# Side-chain replacements in a minibinder against programmed cell death protein 5

The target was programmed cell death protein 5 from an unclassified Amoebophrya.

Target sequence: MDAREEAHAKQAAQMQHSQEQQMEAMKAQREQQEARENQKKMIIRQLLEPEALERLSRIGLVKKEKQDAIEEAIIRKVQAGALSTKMDDNTLVKMIDELDASSANSRNVKIQRKRQDSDDDLDLDD

Starting binder sequence: SSESSEEERRQQIAFLQSMIQGLREKLEELKSQPPSPETAAKINGLERFISIFEEELRRLLRAQ

Structure prediction before any mutation:
């Protein structure tokens, strides 16, 4: 085996080792994400009435990202002290409607360039 | 496996402890504000959730 073939084989082995490290890191990241999701669900079960839990579960079957956003919003409410009792189904629906409306309004405000916040903007001479 | 399940339990314990700590810090913040019916309701709610999470924490600690 000449020197070039040996260097190529060594380079190929190093590349394979690097790929294995990347795959192992991705596996660990996925496992850690699953653990965080399980921790959130442990908390969420204690914050919602059964009917609200069932609705949240159904939402997750259709759109996982929406379920995640709703769970995060609930946790923020508890940490801010804005939730004084377990959330019932009606309160959950209202919060979801507010989240959906806020997303649409935020997009509209972005398109209109936030005219409200430019009252102190004296770029009139530009 | 039993090792994976035991590690998950330890992670859940740590997560609950952190959550309870955060709720207690918010509770103290609210108690330092002027009294009002709204603030009293928030304090009562936080105390209820802290109690619920502490009971869950005790359950996890006993299962070890």
């Amino acid at each position: 085996m000449d020197a070039r073939e040996e260097a190529h084989a060594k380079q190929a082995a190093q590349m394979q080792h690097s790929q294995e490290q990347q795959m192992e890191a991705m596996k660990a990241q996925r496992e850690q994400q699953e653990a965080r999701e399980n921790q959130k669900k442990m908390i969420i079960r204690q914050l919602l009435e059964p009917e609200a839990l069932e609705r949240l579960s159904r939402i997750g079957l259709v759109k996982k990202e929406k379920q995640d956003a709703i769970e995060e919003a609930i946790i923020r409410k508890v940490q801010a002290g804005a939730l004084s009792t377990k959330m019932d189904d009606n309160t959950l629906v209202k919060m979801i409607d507010e989240l959906d409306a806020s997303s649409a309004n935020s997009r509209n405000v972005k398109i209109q360039r936030k005219r409200q916040d430019s009252d102190d903007d004296l770029d009139l001479d530009d | 496996s039993s090792e994976s399940s035991e590690e998950e339990r330890r992670q859940q314990i740590a997560f609950l402890q952190s959550m309870i700590q955060g709720l207690r810090e918010k509770l103290e913040e609210l108690k330092s504000q002027p009294p009002s019916p709204e603030t009293a309701a928030k304090i009562n709610g936080l105390e209820r959730f802290i109690s619920i999470f502490e009971e869950e924490l005790r359950r996890l600690l006993r299962a070890q």

All structures and binding outcomes were computed predictions, and none was measured experimentally.

## 1. Lys42→Glu + Phe53→Met

Once Lys42→Glu + Phe53→Met was introduced into helix 2, the binder was predicted to bind more loosely than the starting design. It took a different pose: position 42 left target Gly81 for Ala35 and Asn38, and position 53 left target Ile43, Gln46 and Leu47 for Val78 and Gln79. The effects of reversing a charge and removing a ring could not be separated, and neither replacement was kept.

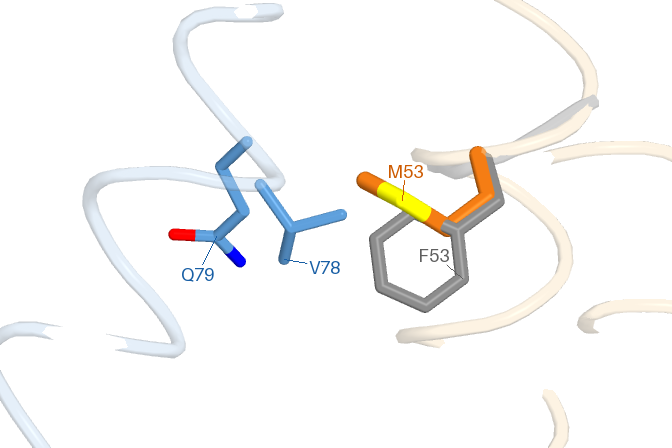
Phe53→Met near target Val78 and Gln79, with the old binder laid onto the new pose, the old side chain gray, the new one orange and target residues blue. In every panel, a dashed line is a polar contact in that particular model; the text counts only contacts that most of the models share.

## 2. Phe49→Met

For Phe49→Met, the predicted outcome was a large loss of affinity. The phenylalanine in binder helix 2 had rested against target Leu47 and the loop from Leu83 to Lys86, whereas methionine packed only against target Val78. A flexible hydrophobic chain apparently could not stand in for the flat ring, and the mutant was discarded.

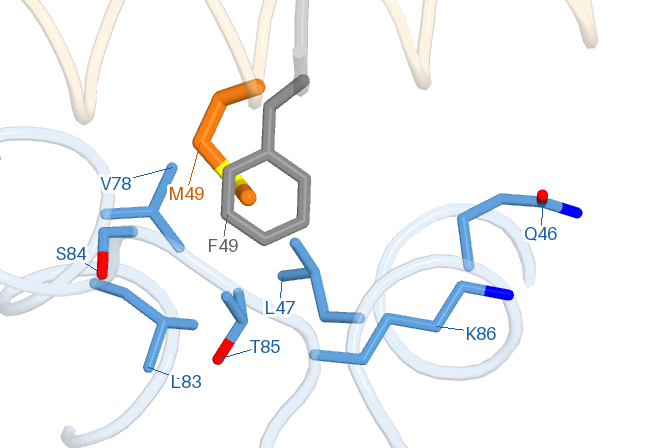
Phe49→Met beside target Leu47, Val78 and Leu83 through Lys86.

## 3. Glu8→Ile + Leu16→Ala + Met19→Gln + Leu23→Met

With Glu8→Ile + Leu16→Ala + Met19→Gln + Leu23→Met in helix 1, the binder was expected to bind about as well as before. The pose shifted, and binder position 8 traded a hydrogen bond to target Asn38 for packing against Glu31, Gln32 and Ala35. Binder Ala16 lost target Met42, while binder Gln19 hydrogen-bonded to target Gln79 and binder Met23 lay against it. New polar contacts may have offset lost packing. The starting design was retained.

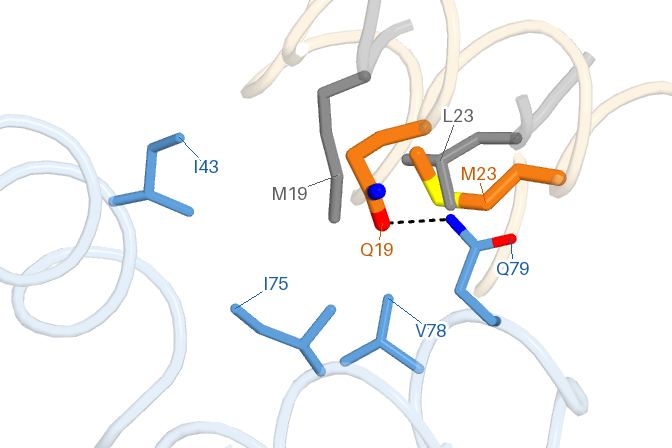
Met19→Gln + Leu23→Met beside target Ile43, Ile75, Val78 and Gln79.

## 4. Gln11→Thr + Ala41→Leu + Lys42→Tyr + Glu56→Met

In the Gln11→Thr + Ala41→Leu + Lys42→Tyr + Glu56→Met mutant, predicted affinity decreased sharply relative to the best design so far. Binder Lys42 had rested on target Gly81, while the other replaced residues had only grazed the target. The mutant could not be placed reliably, so no new contacts were available to explain the loss. It was dropped.

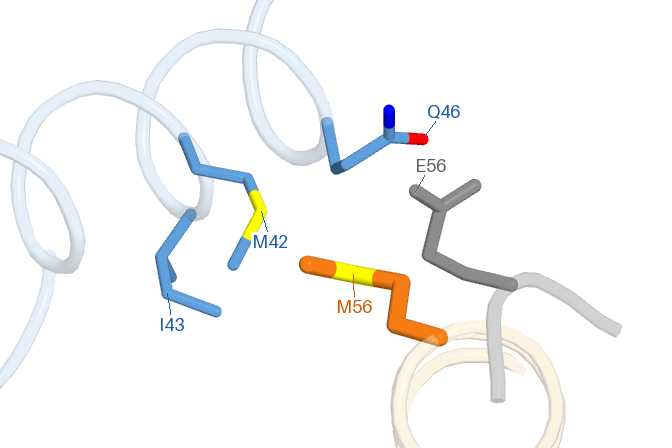
Glu56→Met with target Met42, Ile43 and Gln46.

## 5. Lys26→Arg + Ala41→Met + Phe53→Glu + Leu60→Phe

Once Lys26→Arg + Ala41→Met + Phe53→Glu + Leu60→Phe was introduced, the binder was predicted to bind far more loosely. No dependable pose emerged. Binder Phe53 had covered target Ile43, Gln46 and Leu47, a largely nonpolar patch where burying a carboxylate would be costly. That was a plausible cause, although the other replacements could have contributed. None was kept.

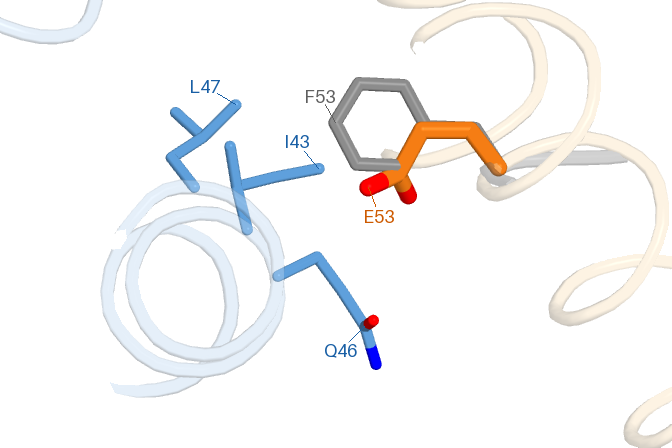
Phe53→Glu with target Ile43, Gln46 and Leu47, the mutant laid onto the earlier design's pose.

## 6. Arg48→Tyr

For Arg48→Tyr, the predicted outcome was a gain of affinity. The arginine in binder helix 2 had hydrogen-bonded to the backbone of target Ser84, and tyrosine instead lay against the neighboring Thr85. Ring packing on this loop may have been worth more than a hydrogen bond from a long, flexible side chain. This mutant became the best design so far.

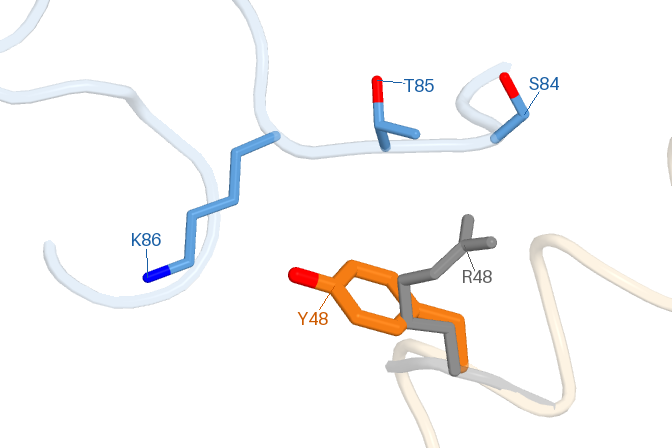
Arg48→Tyr beside target Ser84, Thr85 and Lys86.

## 7. Phe15→Glu

With Phe15→Glu in place, the binder was expected to bind the target less well. The glutamate in helix 1 still touched target Gln39 and Ile43, as phenylalanine had, but binder Met19 lost contact with target Gln79. A charge probably suited the nonpolar side chain of target Ile43 poorly, and the replacement was rejected.

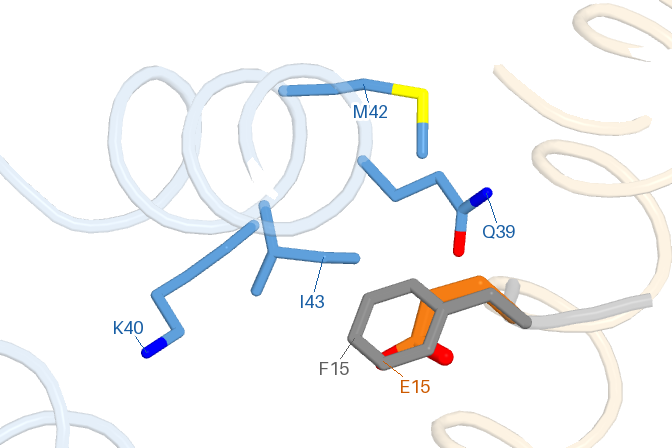
Phe15→Glu beside target Gln39, Lys40, Met42 and Ile43.

## 8. Phe49→Asn

In the Phe49→Asn mutant, computed affinity fell far below that of the best design so far. Asparagine kept contact with target Val78 and hydrogen-bonded to the backbone of target Leu83, but gave up the ring's packing on Leu47 and the loop. Binder Met19 and Lys26 also lost contacts. A small polar group seemed unable to fill this site, and it was not kept.

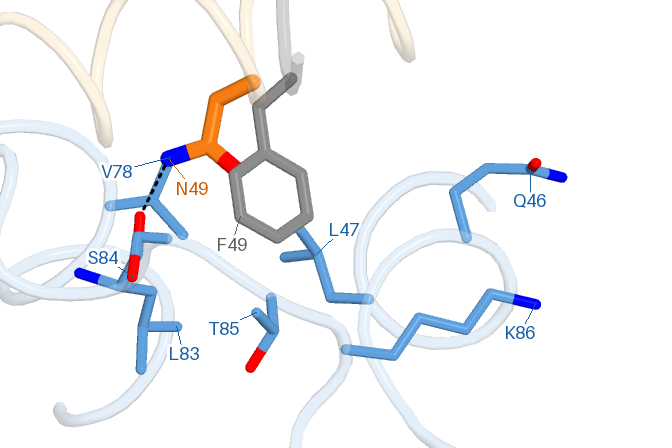
Phe49→Asn beside target Leu47, Val78 and Leu83 through Lys86.

## 9. Lys42→Thr

Once Lys42→Thr was introduced, the binder was predicted to bind much more loosely. Threonine lay against target Gly81 just as lysine had, so the contacts did not explain the result. The loss of positive charge or threonine's weaker helix preference might have mattered. The binder kept its lysine.

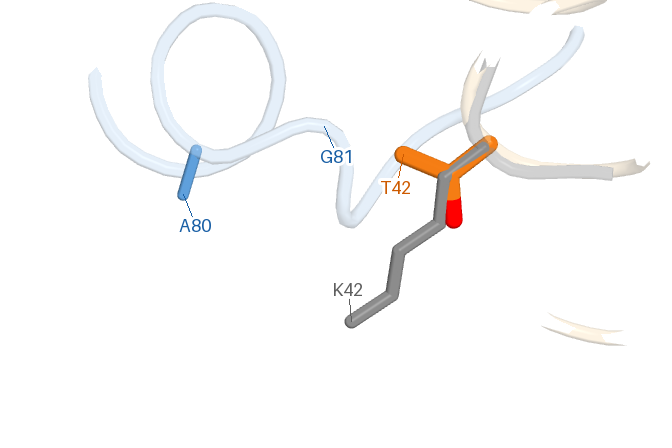
Lys42→Thr beside target Ala80 and Gly81.

## 10. Lys42→Tyr

For Lys42→Tyr, the predicted outcome was a severe loss of affinity. With a bulky ring replacing the lysine that had met target Gly81, no reliable pose was found, and the mutant was discarded. This replacement alone might therefore have been enough to account for mutant 4, although its companions there were not tested separately.

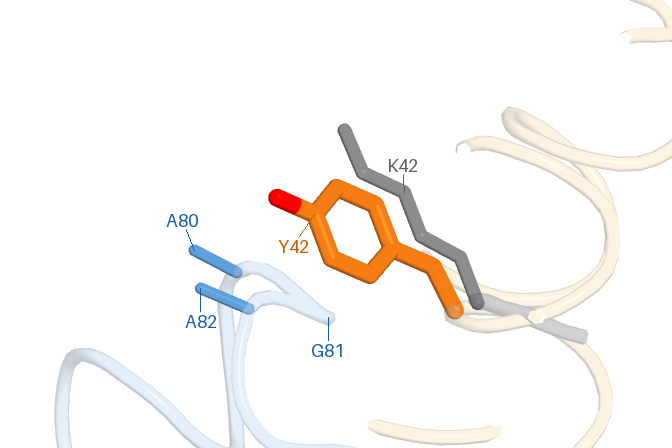
Lys42→Tyr with target Ala80, Gly81 and Ala82.

## 11. Phe15→Val + Glu56→Leu

With Phe15→Val + Glu56→Leu in place, the binder was expected to bind the target better. Valine preserved the contacts with target Gln39 and Ile43 and added Met42. In helix 2, leucine settled against target Met42 and Gln46, which glutamate had only brushed. Binder Gln11 also gained a hydrogen bond to target Gln39. Nonpolar packing around the target's methionine plausibly helped, though neither replacement was isolated. Both were carried forward.

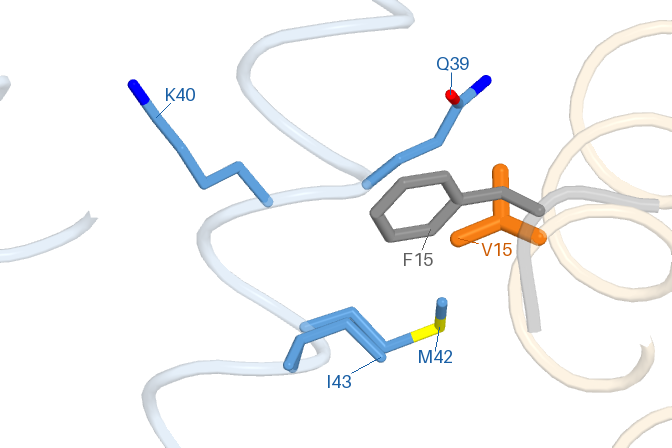
Phe15→Val beside target Gln39, Lys40, Met42 and Ile43.

## 12. Phe49→Tyr

In the Phe49→Tyr mutant, predicted affinity decreased greatly relative to the best design so far. The ring still met target Leu47, Val78 and Leu83, but its packing on target Thr85 and Lys86 gave way to hydrogen bonds with their backbone. These apparently did not repay the cost of accommodating a hydroxyl and stripping it of water. Phenylalanine was retained.

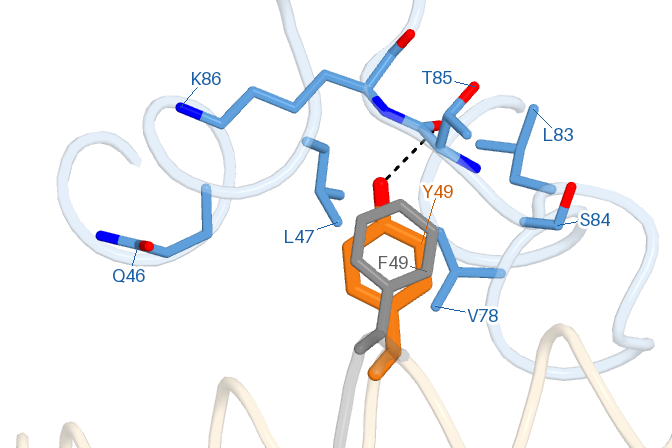
Phe49→Tyr beside target Leu47, Val78 and Leu83 through Lys86.

## 13. Gln12→Leu + Tyr48→Phe

Once Gln12→Leu + Tyr48→Phe was introduced, the binder was predicted to bind more loosely. Leucine in helix 1 kept glutamine's contact with target Met42, and phenylalanine spread beyond target Thr85 to Ser84 and Lys86. Elsewhere, binder Leu16 and Ile52 changed partners, and binder Lys26 lost target Ala80. These mixed changes did not identify a cause, and both replacements were dropped.

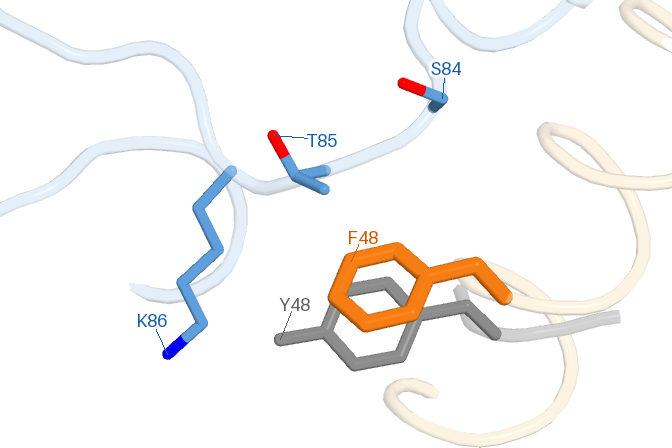
Tyr48→Phe beside target Ser84, Thr85 and Lys86.

## 14. Leu23→Glu + Leu46→Phe + Leu56→Ala + Leu60→Gln

For Leu23→Glu + Leu46→Phe + Leu56→Ala + Leu60→Gln, the predicted outcome was a large loss of affinity. In a shifted pose, binder Glu23 hydrogen-bonded to target Gln79, and binder position 46 moved from target Gly81 onto that same glutamine. Binder Ala56 no longer covered target Met42 and Gln46, while binder Gln60 hydrogen-bonded to target Gln39. The new polar contacts seemingly failed to compensate for lost leucine packing, and the set was discarded.

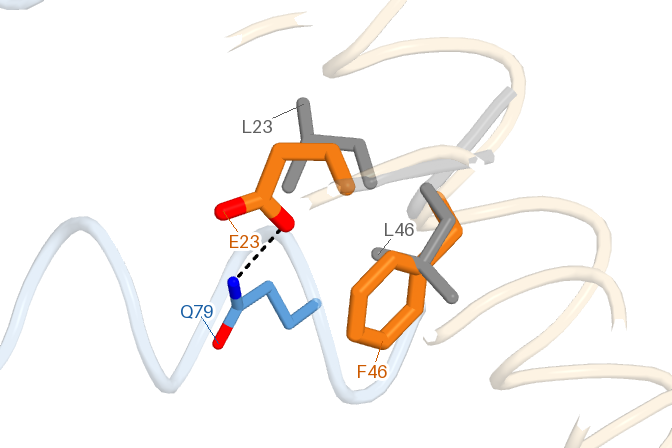
Leu46→Phe + Leu23→Glu beside target Gln79, the old binder laid onto the new pose.

## 15. Phe53→Asp

With Phe53→Asp in place, the binder was expected to bind far less well. It had no dependable pose once a short, charged side chain replaced the ring covering target Ile43, Gln46 and Leu47. Consistent with mutants 1 and 5, this suggested that the patch favored a large nonpolar ring. The replacement was rejected.

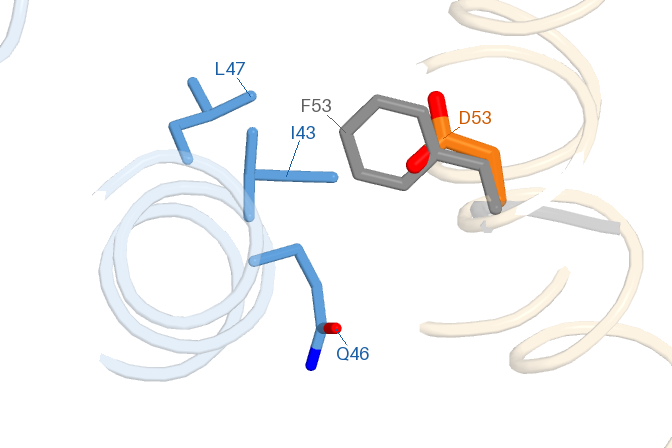
Phe53→Asp with target Ile43, Gln46 and Leu47, the mutant laid onto the earlier design's pose.

## 16. Lys26→Thr

In the Lys26→Thr mutant, computed affinity roughly matched that of the best design so far. This helix 1 position exchanged packing against target Ala80 for a hydrogen bond to the backbone of Gln79, and binder Met19 regained contact with that glutamine. The changes appeared to balance, and the replacement was not carried forward.

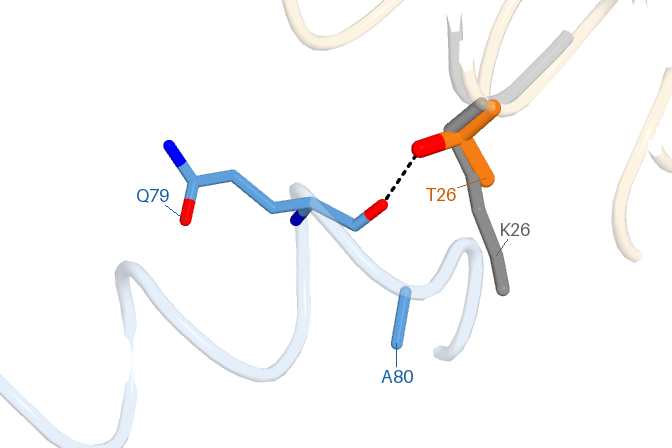
Lys26→Thr beside target Gln79 and Ala80.

## 17. Arg9→Ile + Gln11→Gly + Met19→Phe + Gly45→Ala

Once Arg9→Ile + Gln11→Gly + Met19→Phe + Gly45→Ala was introduced, the binder was predicted to bind more tightly. Binder Phe19 bridged target Ile43 and Gln79, where methionine had reached only Ile43. Binder Ala45 rested against target Gly81 and Ser84, on a loop that glycine had merely skimmed. Binder position 9 had no lasting target contact before or after, and position 11 lost its hydrogen bond to target Gln39. Fuller packing and alanine's helix preference may have helped, but no single replacement could be credited. All were kept.

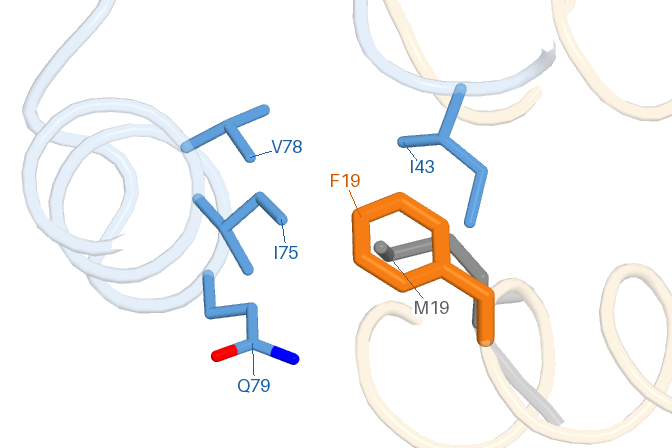
Met19→Phe beside target Ile43, Ile75, Val78 and Gln79.

## 18. Gly11→Glu

For Gly11→Glu, the predicted outcome was essentially no change in affinity. Glycine had scarcely reached target Gln39, and glutamate made only glancing contact with target Ala35 and Gln39. This helix 1 position probably tolerated a charge because it lay at the edge of the interface. The replacement was not adopted.

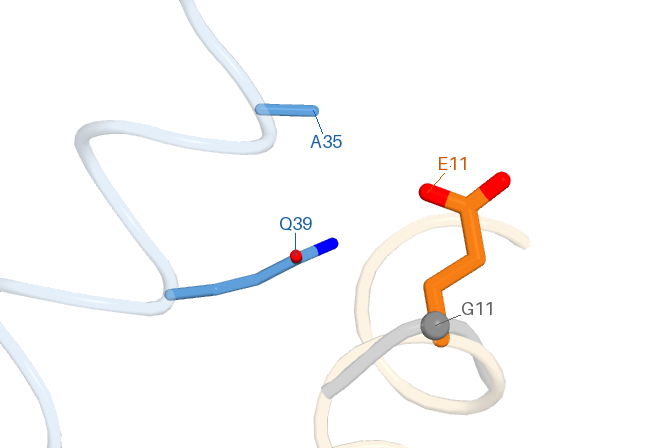
Gly11→Glu beside target Ala35 and Gln39.

## The final design and the target's preferences

The best design overall was mutant 17, which carried Arg9→Ile + Gln11→Gly + Phe15→Val + Met19→Phe + Gly45→Ala + Arg48→Tyr + Glu56→Leu. It was predicted to bind far better than the starting design, and its interface was modelled with confidence.

Final binder sequence: SSESSEEEIRGQIAVLQSFIQGLREKLEELKSQPPSPETAAKINALEYFISIFEELLRRLLRAQ

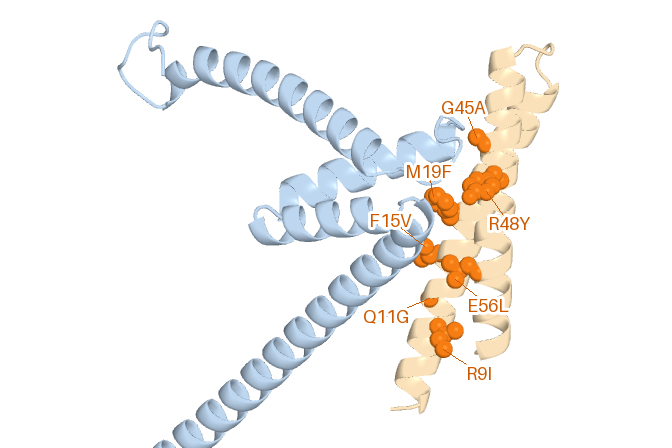
The whole final complex, with the target pale blue, the binder pale orange and side chains that differ from the start as orange spheres.

The predictions favored an aromatic core on binder helix 2, with Phe49 against target Leu47, Val78 and the Leu83 to Lys86 loop, and binder Phe53 against target Ile43, Gln46 and Leu47. Beside this core, they favored tyrosine at binder position 48 against target Thr85, and lysine at binder position 42 against target Gly81, although the need for lysine remained unexplained. The binder's nonpolar Val15, Phe19, Ala45 and Leu56 were favored only as parts of combined replacements. Binder Gln12, Leu23, Lys26, Leu46 and Ile52 completed the interface, and positions 11 and 26 tolerated the single replacements tried.

The predictions argued against acidic residues at binder positions 15 and 53, against replacing binder Lys42, and against exchanging binder Phe49 even for methionine or tyrosine. Overall, they favored well-fitted nonpolar packing over hydrogen bonds gained at its expense.